# Side-chain variation in a nanobody directed at very short patch repair endonuclease

A protein surface that mixes charged side chains, nonpolar groups and exposed backbone makes competing demands on a binder. Covering the nonpolar groups is generally favorable, but any polar group buried alongside them loses its water and needs a new partner. The site examined here, on bacterial very short patch repair endonuclease, posed this problem, with arginines interspersed among leucine, proline, glycine and tryptophan residues. All structures and binding effects described below were predicted by computation, and none was measured.

Target sequence: MTDTLSKAERSRNMAKIRATNTGPERQVRSLLHRAGYRFRLHVKDLPGKPDIVLPRYGAVIFVHGCFWHRHKGCKDAATPKSHRKFWMDKFARNVANDKKHVRRLRRLGWRVIVVWECRLRNPQAVLHRIEKSLNTP

Starting nanobody sequence: QLQLVESGGGLVQAGGSLRLSCTASGRTGIMGWFRQGPGKEREFVALISADGSYTYYADSVKGRFTISRDNAKNTLYLQMNSLKSEDTAVYYCAAGAAAGPLNPGYRYWGKGTRVTVSS

In silico complex, binder last:
């Protein structure tokens, strides 16, 4: 049942996830809220539209899907074997945009934190890394 | 070491205005204003990006306060209008280091300037 899903079923499942729930983003929000941090969501005026903004720290957080944003060394970022040129071109554009937005945010003085979705298997470790980043000179 | 010196605080009647200034001893990245009222924790007021293109305000001051900066003078401003007694606080200037790959957020803080809003 698991490896034999049709392409239409897989595509519909992906659209459902994107349309109804940004589970990893919600998980990071919950961690920050329970730890007492104040934040703003989905600020459109900043380069790359960061998922979370922490004005008190001058910091932004991107919650990146490992597949789309190409988490190096991650099993969730494997390149599909079919239609490789299509996927490689798409990934190259995503990575270039990510780099451009981070560069612009840093030039504006923002601290930029990336949370990879695969790391949320250990949520407390993610919170610790965020807090360490917020407090790094 | 980067130093930040605030000025412009004082006593003002409710409904009045004040303009705070903060002069930095060198180039800065992101800058912001924070405040601490009597018996309260320090709270965020406003921030401005290094080039001045992005500003953000706490809900409690939006529409009444305007943050700006003059990078030629290394100076940050807070124009405070329609002041309320709740705005009584020590106001602190905060700054990050100049932009770079180790983006610092707020690293440097001034000693503060007192604003008292009387009714």
């Amino acid at each position: 049942m698991t490896d034999t899903l049709s392409k239409a079923e897989r595509s519909r499942n992906m659209a459902k996830i994107r349309a109804t729930n940004t589970g990893p983003e919600r998980q990071v929000r919950s961690l920050l809220h329970r730890a007492g941090y104040r934040f703003r969501l989905h600020v459109k005026d900043l380069p790359g539209k960061p998922d979370i903004v922490l004005p008190r720290y001058g910091a932004v957080i991107f919650v990146h899907g490992c597949f789309w944003h190409r988490h190096k060394g991650c099993k969730d970022a494997a390149t599909p074997k079919s239609h490789r040129k299509f996927w490689m071109d798409k990934f190259a554009r995503n990575v270039a945009n990510d780099k451009k937005h981070v560069r612009r945010l840093r030039r504006l003085g923002w601290r930029v934190i990336v949370v990879w979705e695969c790391r949320l298997r250990n949520p407390q470790a993610v919170l610790h890394r965020i807090e360490k980043s917020l407090n790094t000179p | 070491q980067l130093q930040l010196v605030e000025s412009g605080g004082g006593l003002v009647q409710a409904g009045g205005s004040l303009r705070l200034s903060c002069t930095a001893s060198g180039r800065t990245g992101i800058m912001g204003w924070f405040r601490q009222g009597p018996g309260k924790e320090r709270e965020f007021v406003a921030l401005i990006s290094a080039d001045g293109s992005y500003t953000y305000y706490a809900d409690s001051v939006k529409g009444r306060f305007t943050i700006s900066r003059d990078n030629a003078k290394n100076t940050l401003y807070l124009q405070m209008n329609s002041l309320k007694s709740e705005d009584t606080a020590v106001y602190y200037c905060a700054a990050g280091a100049a932009a770079g790959p180790l983006n610092p957020g707020y690293r440097y803080w001034g000693k503060g300037t007192r604003v008292t809003v009387s009714s």

Residues were numbered sequentially along each chain, without an antibody numbering scheme. In the starting model, binder I30, L47, S49 and A50 lay against target L108, G109 and W110, where a helix gives way to a loop. Binder F34, F44 and Y106 covered the target stretch from P55 to G58, while binder Y54, Y56 and D59 met the target loop residues R40, V43, D45 and L46. Each mutant was made from the baseline, the best design up to that point, and was compared with it.

## 1. S49->Q

The mutation S49->Q was strongly favored by the calculation. Serine had rested against target L108, and glutamine kept that contact while adding a hydrogen bond to target W110. Nearby, the hydrogen bond to target R40 passed from binder Y56 to binder Y54. The longer side chain probably helped by carrying an amide to a polar partner beyond the reach of serine. This mutant became the baseline, and Q49 was carried forward.

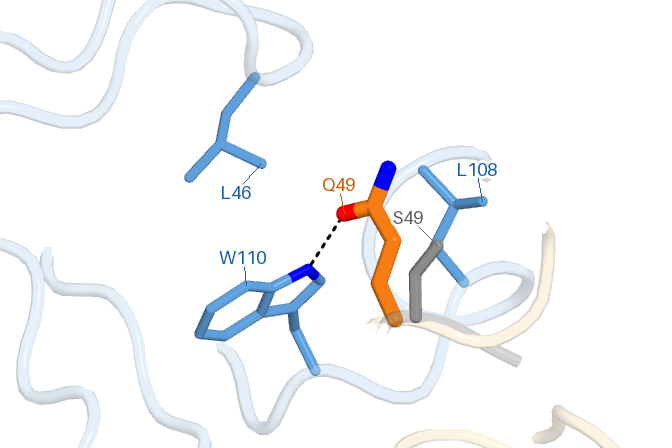
The S49->Q mutation, with the old side chain in gray, the new one in orange and target L46, L108 and W110 in blue. The close-ups each come from a single predicted structure, whose polar contacts are dashed; some don't hold up in repeat predictions, and the text doesn't count them.

## 2. A99->W and Y106->W

Combining A99->W with Y106->W had a large negative predicted effect. Binder A99 had touched target R107, whereas W99 found no stable partner. Binder W106 retained the hydrogen bond to the backbone of target P55, added another to that of R56, and still lay against Y57 and G58. Elsewhere, binder F44 lost its contact with target R56, binder A50 its backbone hydrogen bond to target L108, and binder Y54 its hydrogen bond to target R40. The bulky indoles may have disturbed the wider interface, although their separate effects were unresolved.

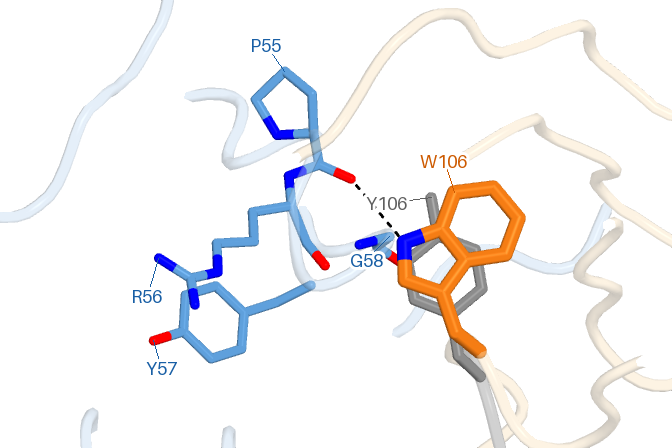
The Y106->W mutation beside target P55, R56, Y57 and G58.

## 3. Q49->I

The calculation disfavored Q49->I. Isoleucine made nonpolar contact with both L108 and W110 of the target, but it could not reproduce the hydrogen bond from glutamine to W110. This suggested that the polar interaction was worth more at this position than additional hydrocarbon contact.

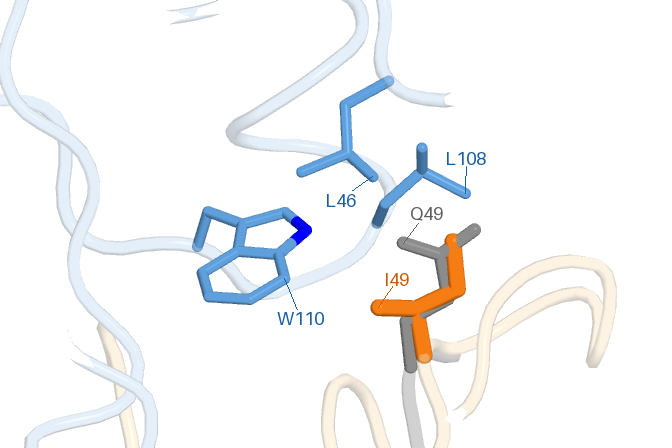
The Q49->I mutation with target L46, L108 and W110.

## 4. Q49->Y

For Q49->Y, the predicted effect was strongly negative. The baseline glutamine had engaged target L108 and W110, but the mutant could not be placed reliably on the target, so no new contacts could be assigned. Tyrosine can form hydrogen bonds, yet its rigid ring may have been too large for a space that accommodated a flexible amide.

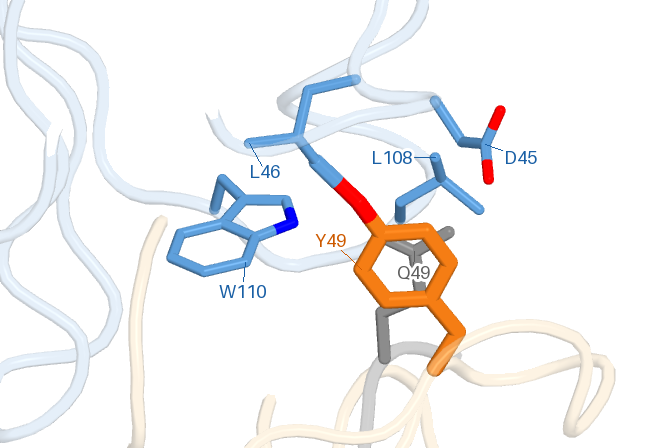
The Q49->Y mutation near target D45, L46, L108 and W110.

## 5. G29->R and G105->L

The mutant carrying G29->R and G105->L was heavily disfavored by the calculation. In the baseline, binder G29 only grazed target L108 and G109, and binder G105 made marginal contact with target Y57, G58, G109 and R111. No dependable binding geometry emerged after their replacement. Glycine permits close approach and unusual backbone angles, so either crowding or altered loop shape could have been responsible, at one position or both.

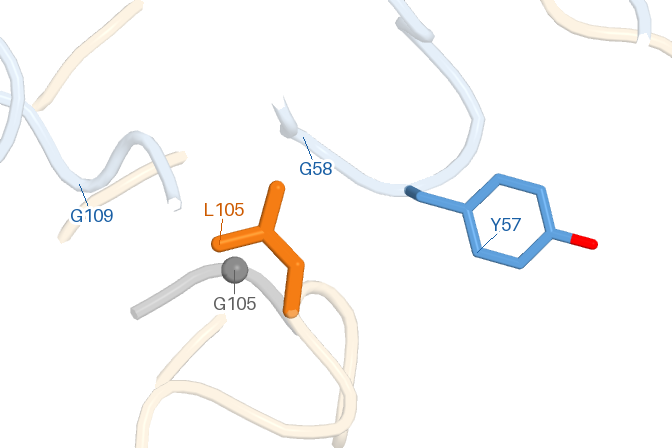
The G105->L mutation alongside target Y57, G58 and G109.

## 6. I30->M

I30->M had a negative predicted effect. Methionine lay against target G109 and W110 just as isoleucine had, and binder Q49 even gained packing against target W110. The contacts therefore did not explain the result. One possibility was the greater cost of immobilizing the flexible methionine chain.

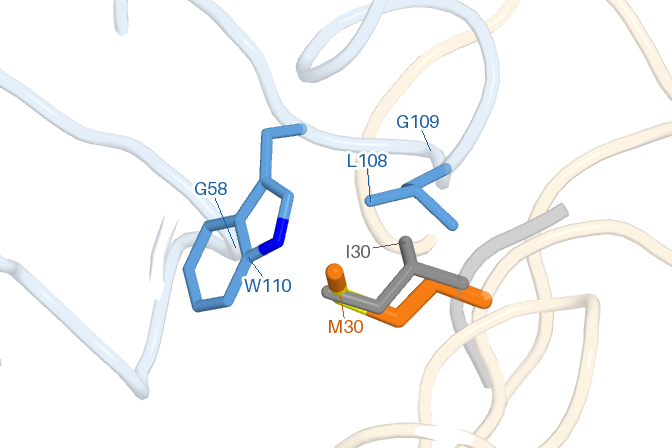
The I30->M mutation with target G58, L108, G109 and W110.

## 7. L47->I

The isomeric exchange L47->I was disfavored by the calculation. Both side chains contacted target P55 and W110, but in the mutant, binder Y106 no longer rested on target R56 and G58. Moving the branch point closer to the backbone may have changed how the nanobody sat on the surface, with the cost appearing at another residue.

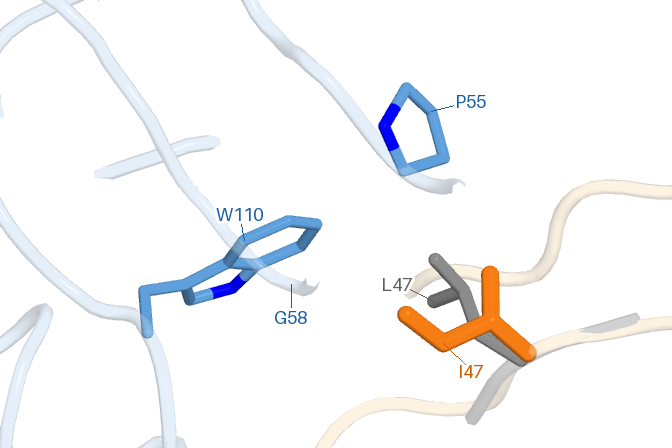
The L47->I mutation next to target P55, G58 and W110.

## 8. G29->L and Y106->Q

Together, G29->L and Y106->Q gave a negative predicted effect. Binder L29 made fuller contact with target G109 than glycine had. Binder Q106, however, gave up the tyrosine's hydrogen bond to the target P55 backbone and its packing along R56, Y57 and G58, and met target P137 instead. The nanobody also shifted on the target. Loss of the aromatic contacts was a plausible cause, but a contribution from L29 could not be excluded.

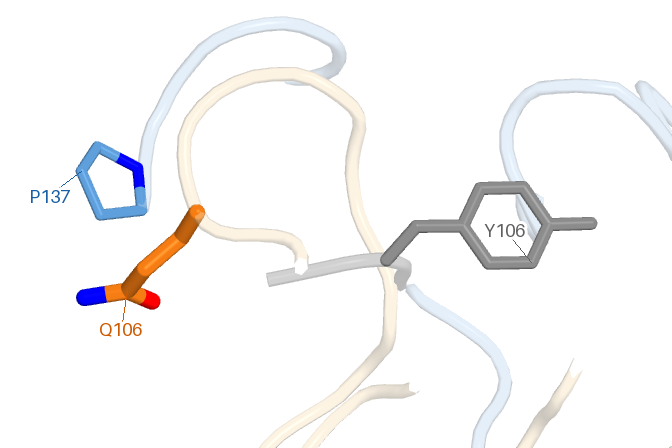
The Y106->Q mutation near target P137, with the old binder superposed on the new pose.

## 9. Y56->W

The calculation disfavored Y56->W. Tryptophan touched the same target residues as tyrosine, R40 and P55, so the larger ring acquired no new partner. Either aromatic group can in principle lie against arginine or proline, and the contacts gave no clear reason for the preference.

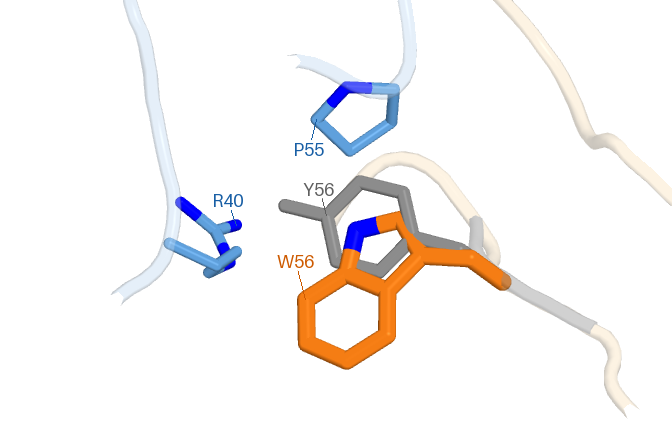
The Y56->W mutation beside target R40 and P55.

## 10. Y54->S

The predicted effect of Y54->S was negative. Tyrosine had hydrogen-bonded to target R40 and spread across V43, D45, L46 and W110, whereas serine only brushed D45. Its neighbors adjusted: binder Q49 gained packing against target W110, and binder Y56 left target R40 and picked up V43 and W110. These changes apparently failed to replace a ring that had bridged separate target loops.

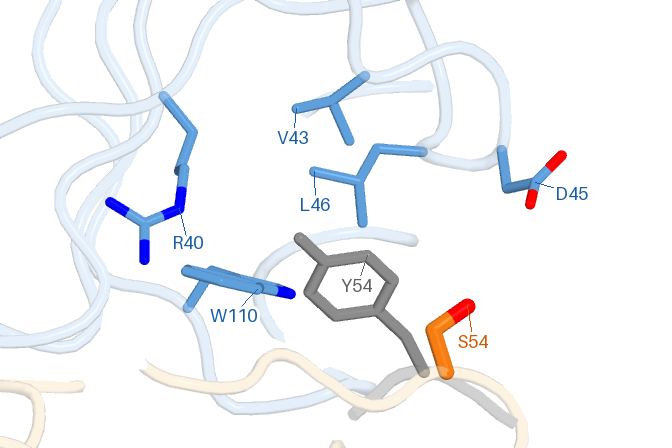
The Y54->S mutation among target R40, V43, D45, L46 and W110.

## 11. Y106->T

Y106->T was strongly disfavored by the calculation. The tyrosine had bonded to the backbone of target P55 and covered R56, Y57 and G58, and with threonine the placement of the nanobody became uncertain. Although threonine also bears a hydroxyl, its short, branched side chain probably lacked the reach and flat surface needed along this stretch.

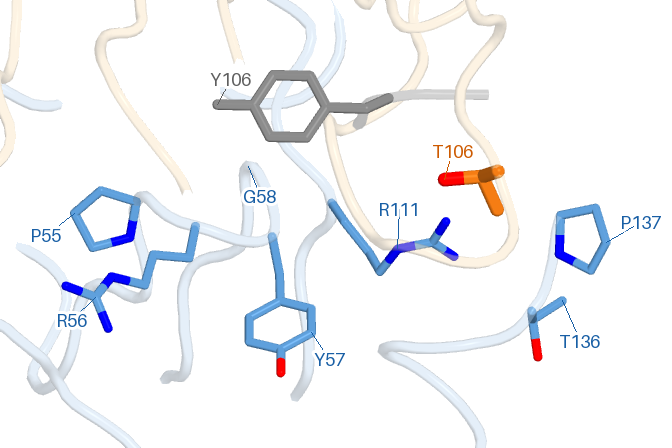
The Y106->T mutant superposed on the baseline pose, with target P55 to G58, R111, T136 and P137.

## 12. I30->R and Y54->F

Pairing I30->R with Y54->F produced a large negative predicted effect. The complex was too uncertain for its contacts to be interpreted. Arginine introduced a charge where binder I30 had covered target G109 and W110, on a surface already rich in arginine. Phenylalanine removed the hydroxyl of binder Y54, a residue that had hydrogen-bonded to target R40. Either change could have been costly, and neither was examined alone.

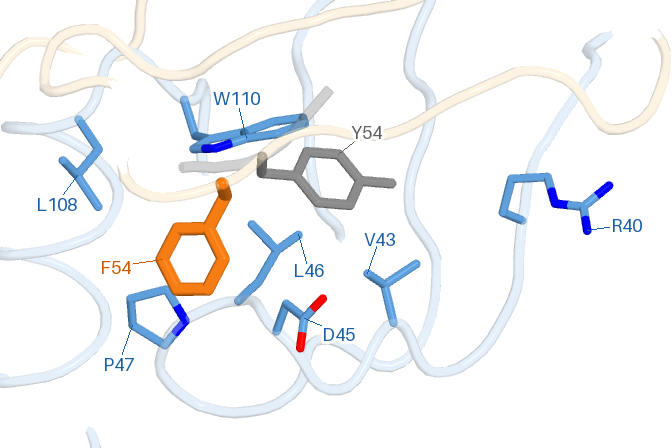
The Y54->F mutation with surrounding target residues, including R40, V43, D45, L46 and W110.

## 13. Y106->F

For Y106->F, the predicted effect was negative. Phenylalanine preserved the ring contacts with target R56, Y57 and G58 but lost the hydrogen bond to the P55 backbone. The bond between binder Y54 and target R40 also disappeared. Since only a hydroxyl had been removed, that group appeared to matter, while the milder penalty relative to threonine suggested that the ring had value of its own.

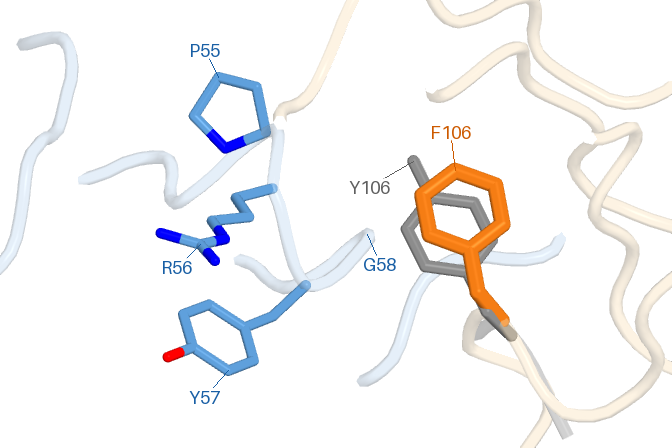
The Y106->F mutation against target P55, R56, Y57 and G58.

## 14. I30->L and Y106->L

The combination of I30->L and Y106->L was disfavored by the calculation. Binder L30 kept the contacts with target G109 and W110 and extended to G58. Binder L106 only skimmed target P55 and R56, without the hydrogen bond or broad packing of tyrosine. The contacts pointed to position 106 as the likelier source of the penalty, although the outcome belonged to the pair.

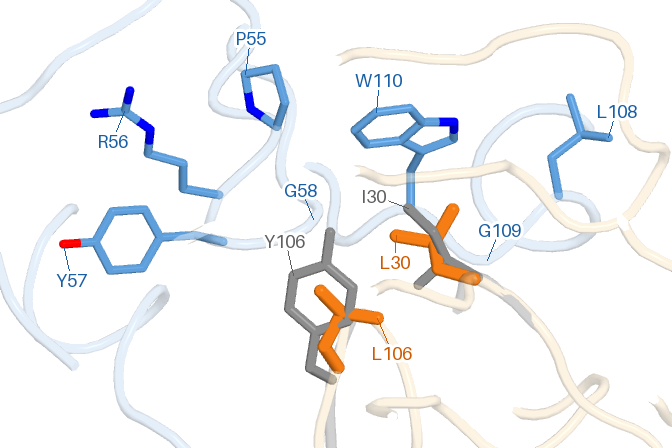
The I30->L and Y106->L mutations with target P55 to G58 and L108 to W110.

## 15. I30->Y and Y56->W

The calculation strongly disfavored I30->Y together with Y56->W. In the baseline, binder I30 had met target G109 and W110, and binder Y56 had met target R40 and P55, but the mutant yielded no trustworthy arrangement. Because Y56->W alone had carried a smaller penalty, tyrosine at position 30 probably added to the cost, perhaps by crowding the target loop.

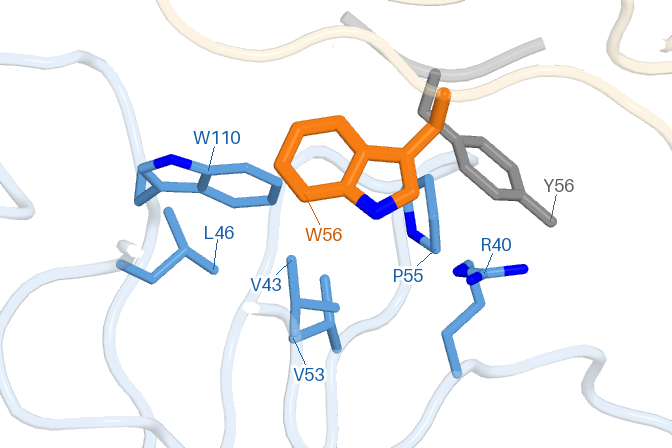
The Y56->W mutation amid target R40, V43, L46, V53, P55 and W110.

## 16. Q49->Y and D51->Y

With Q49->Y and D51->Y, the predicted effect was strongly negative. Both original binder residues had contacted target L108, and Q49 had also bonded to target W110. The mutant had no well-defined position on the target. Q49->Y alone had behaved similarly, so the second tyrosine provided no evident rescue, and its own effect remained unknown.

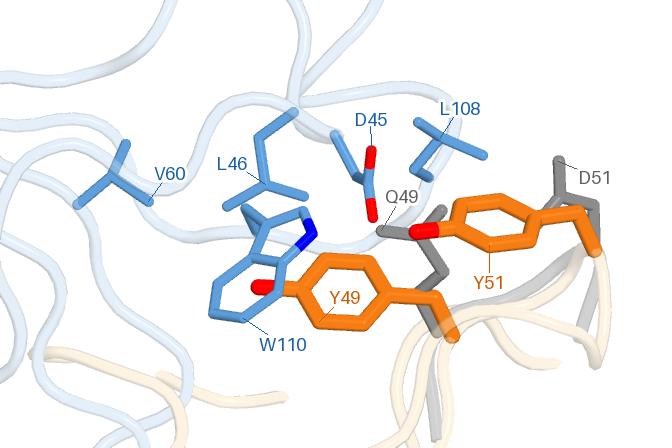
The Q49->Y and D51->Y mutant overlaid on the baseline pose, with target D45, L46, V60, L108 and W110.

## 17. D51->G and Y106->H

D51->G combined with Y106->H was heavily disfavored by the calculation. The orientation of this mutant could not be established, leaving only the old contacts as a guide. Glycine removed a side chain that had touched target L108, and histidine, being shorter and more polar than tyrosine, may have been a poor match for the target stretch from P55 to G58. The penalty could not be divided between them.

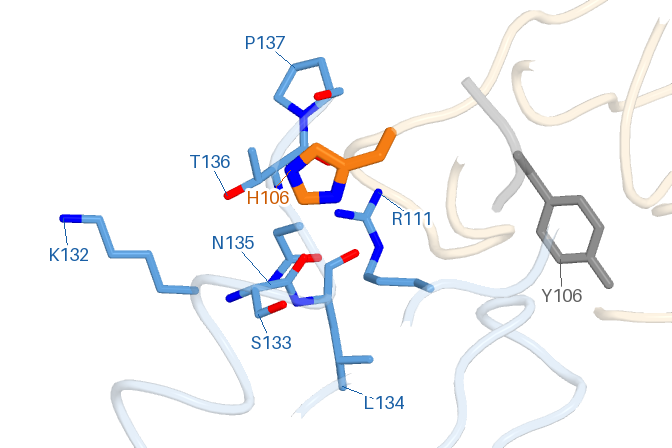
The Y106->H mutation, with the mutant overlaid on the baseline pose and target R111 and K132 to P137 drawn.

## 18. G29->A and I30->L

The pair G29->A and I30->L had a positive predicted effect. Like the glycine it replaced, binder A29 made only glancing contact with target L108 and G109, now also approaching R107. Binder L30 retained target G109 and W110 and added G58, as it had in mutant 14. Leucine may have fitted this glycine-lined surface more fully, and alanine may have restrained the binder loop, but neither mutation was isolated. Both were retained.

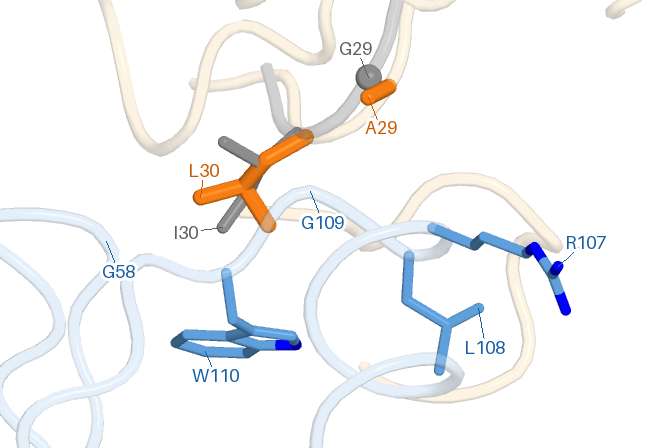
The G29->A and I30->L mutations with target G58, R107, L108, G109 and W110.

## The resulting design and the preferences of the site

Mutant 18, carrying G29->A, I30->L and the earlier S49->Q, was the best design of the series. The calculation strongly favored it over the starting nanobody, and its interface was predicted with confidence.

Final nanobody sequence: QLQLVESGGGLVQAGGSLRLSCTASGRTALMGWFRQGPGKEREFVALIQADGSYTYYADSVKGRFTISRDNAKNTLYLQMNSLKSEDTAVYYCAAGAAAGPLNPGYRYWGKGTRVTVSS

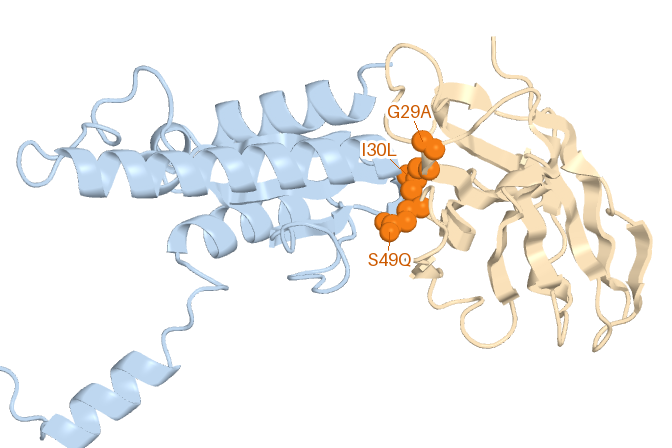
The whole final complex, with the target in pale blue, the binder in pale orange and the side chains that differ from the start as orange spheres.

The predictions favored a binder that surrounded target W110 with nonpolar contacts while also offering it a polar partner. Glutamine at binder position 49 supplied the hydrogen bond and was preferred to serine, isoleucine and tyrosine. Around it, the preferred binder residues were leucine at 47, tyrosine at 54 to span the neighboring target loop, and leucine at 30 in combination with alanine at 29. The backbone of binder A50 bonded to that of target L108, and in the final model binder G105 did likewise with target G109.

Along the target stretch from P55 to G58, the predictions favored tyrosine at binder position 106, where it combined ring packing with a hydrogen bond to the backbone. Every mutant that replaced it was disfavored. Tyrosine was also preferred to tryptophan at binder position 56, against target R40 and P55.

The changes to avoid, on this computed evidence, were an aromatic ring at binder position 49, truncation at 54 and loss of the ring or hydroxyl at 106. Large or charged replacements at binder positions 29, 30, 99 and 105 were also suspect, although most were examined only in pairs. Overall, the predictions favored closely fitting side chains with well-placed polar groups over added bulk.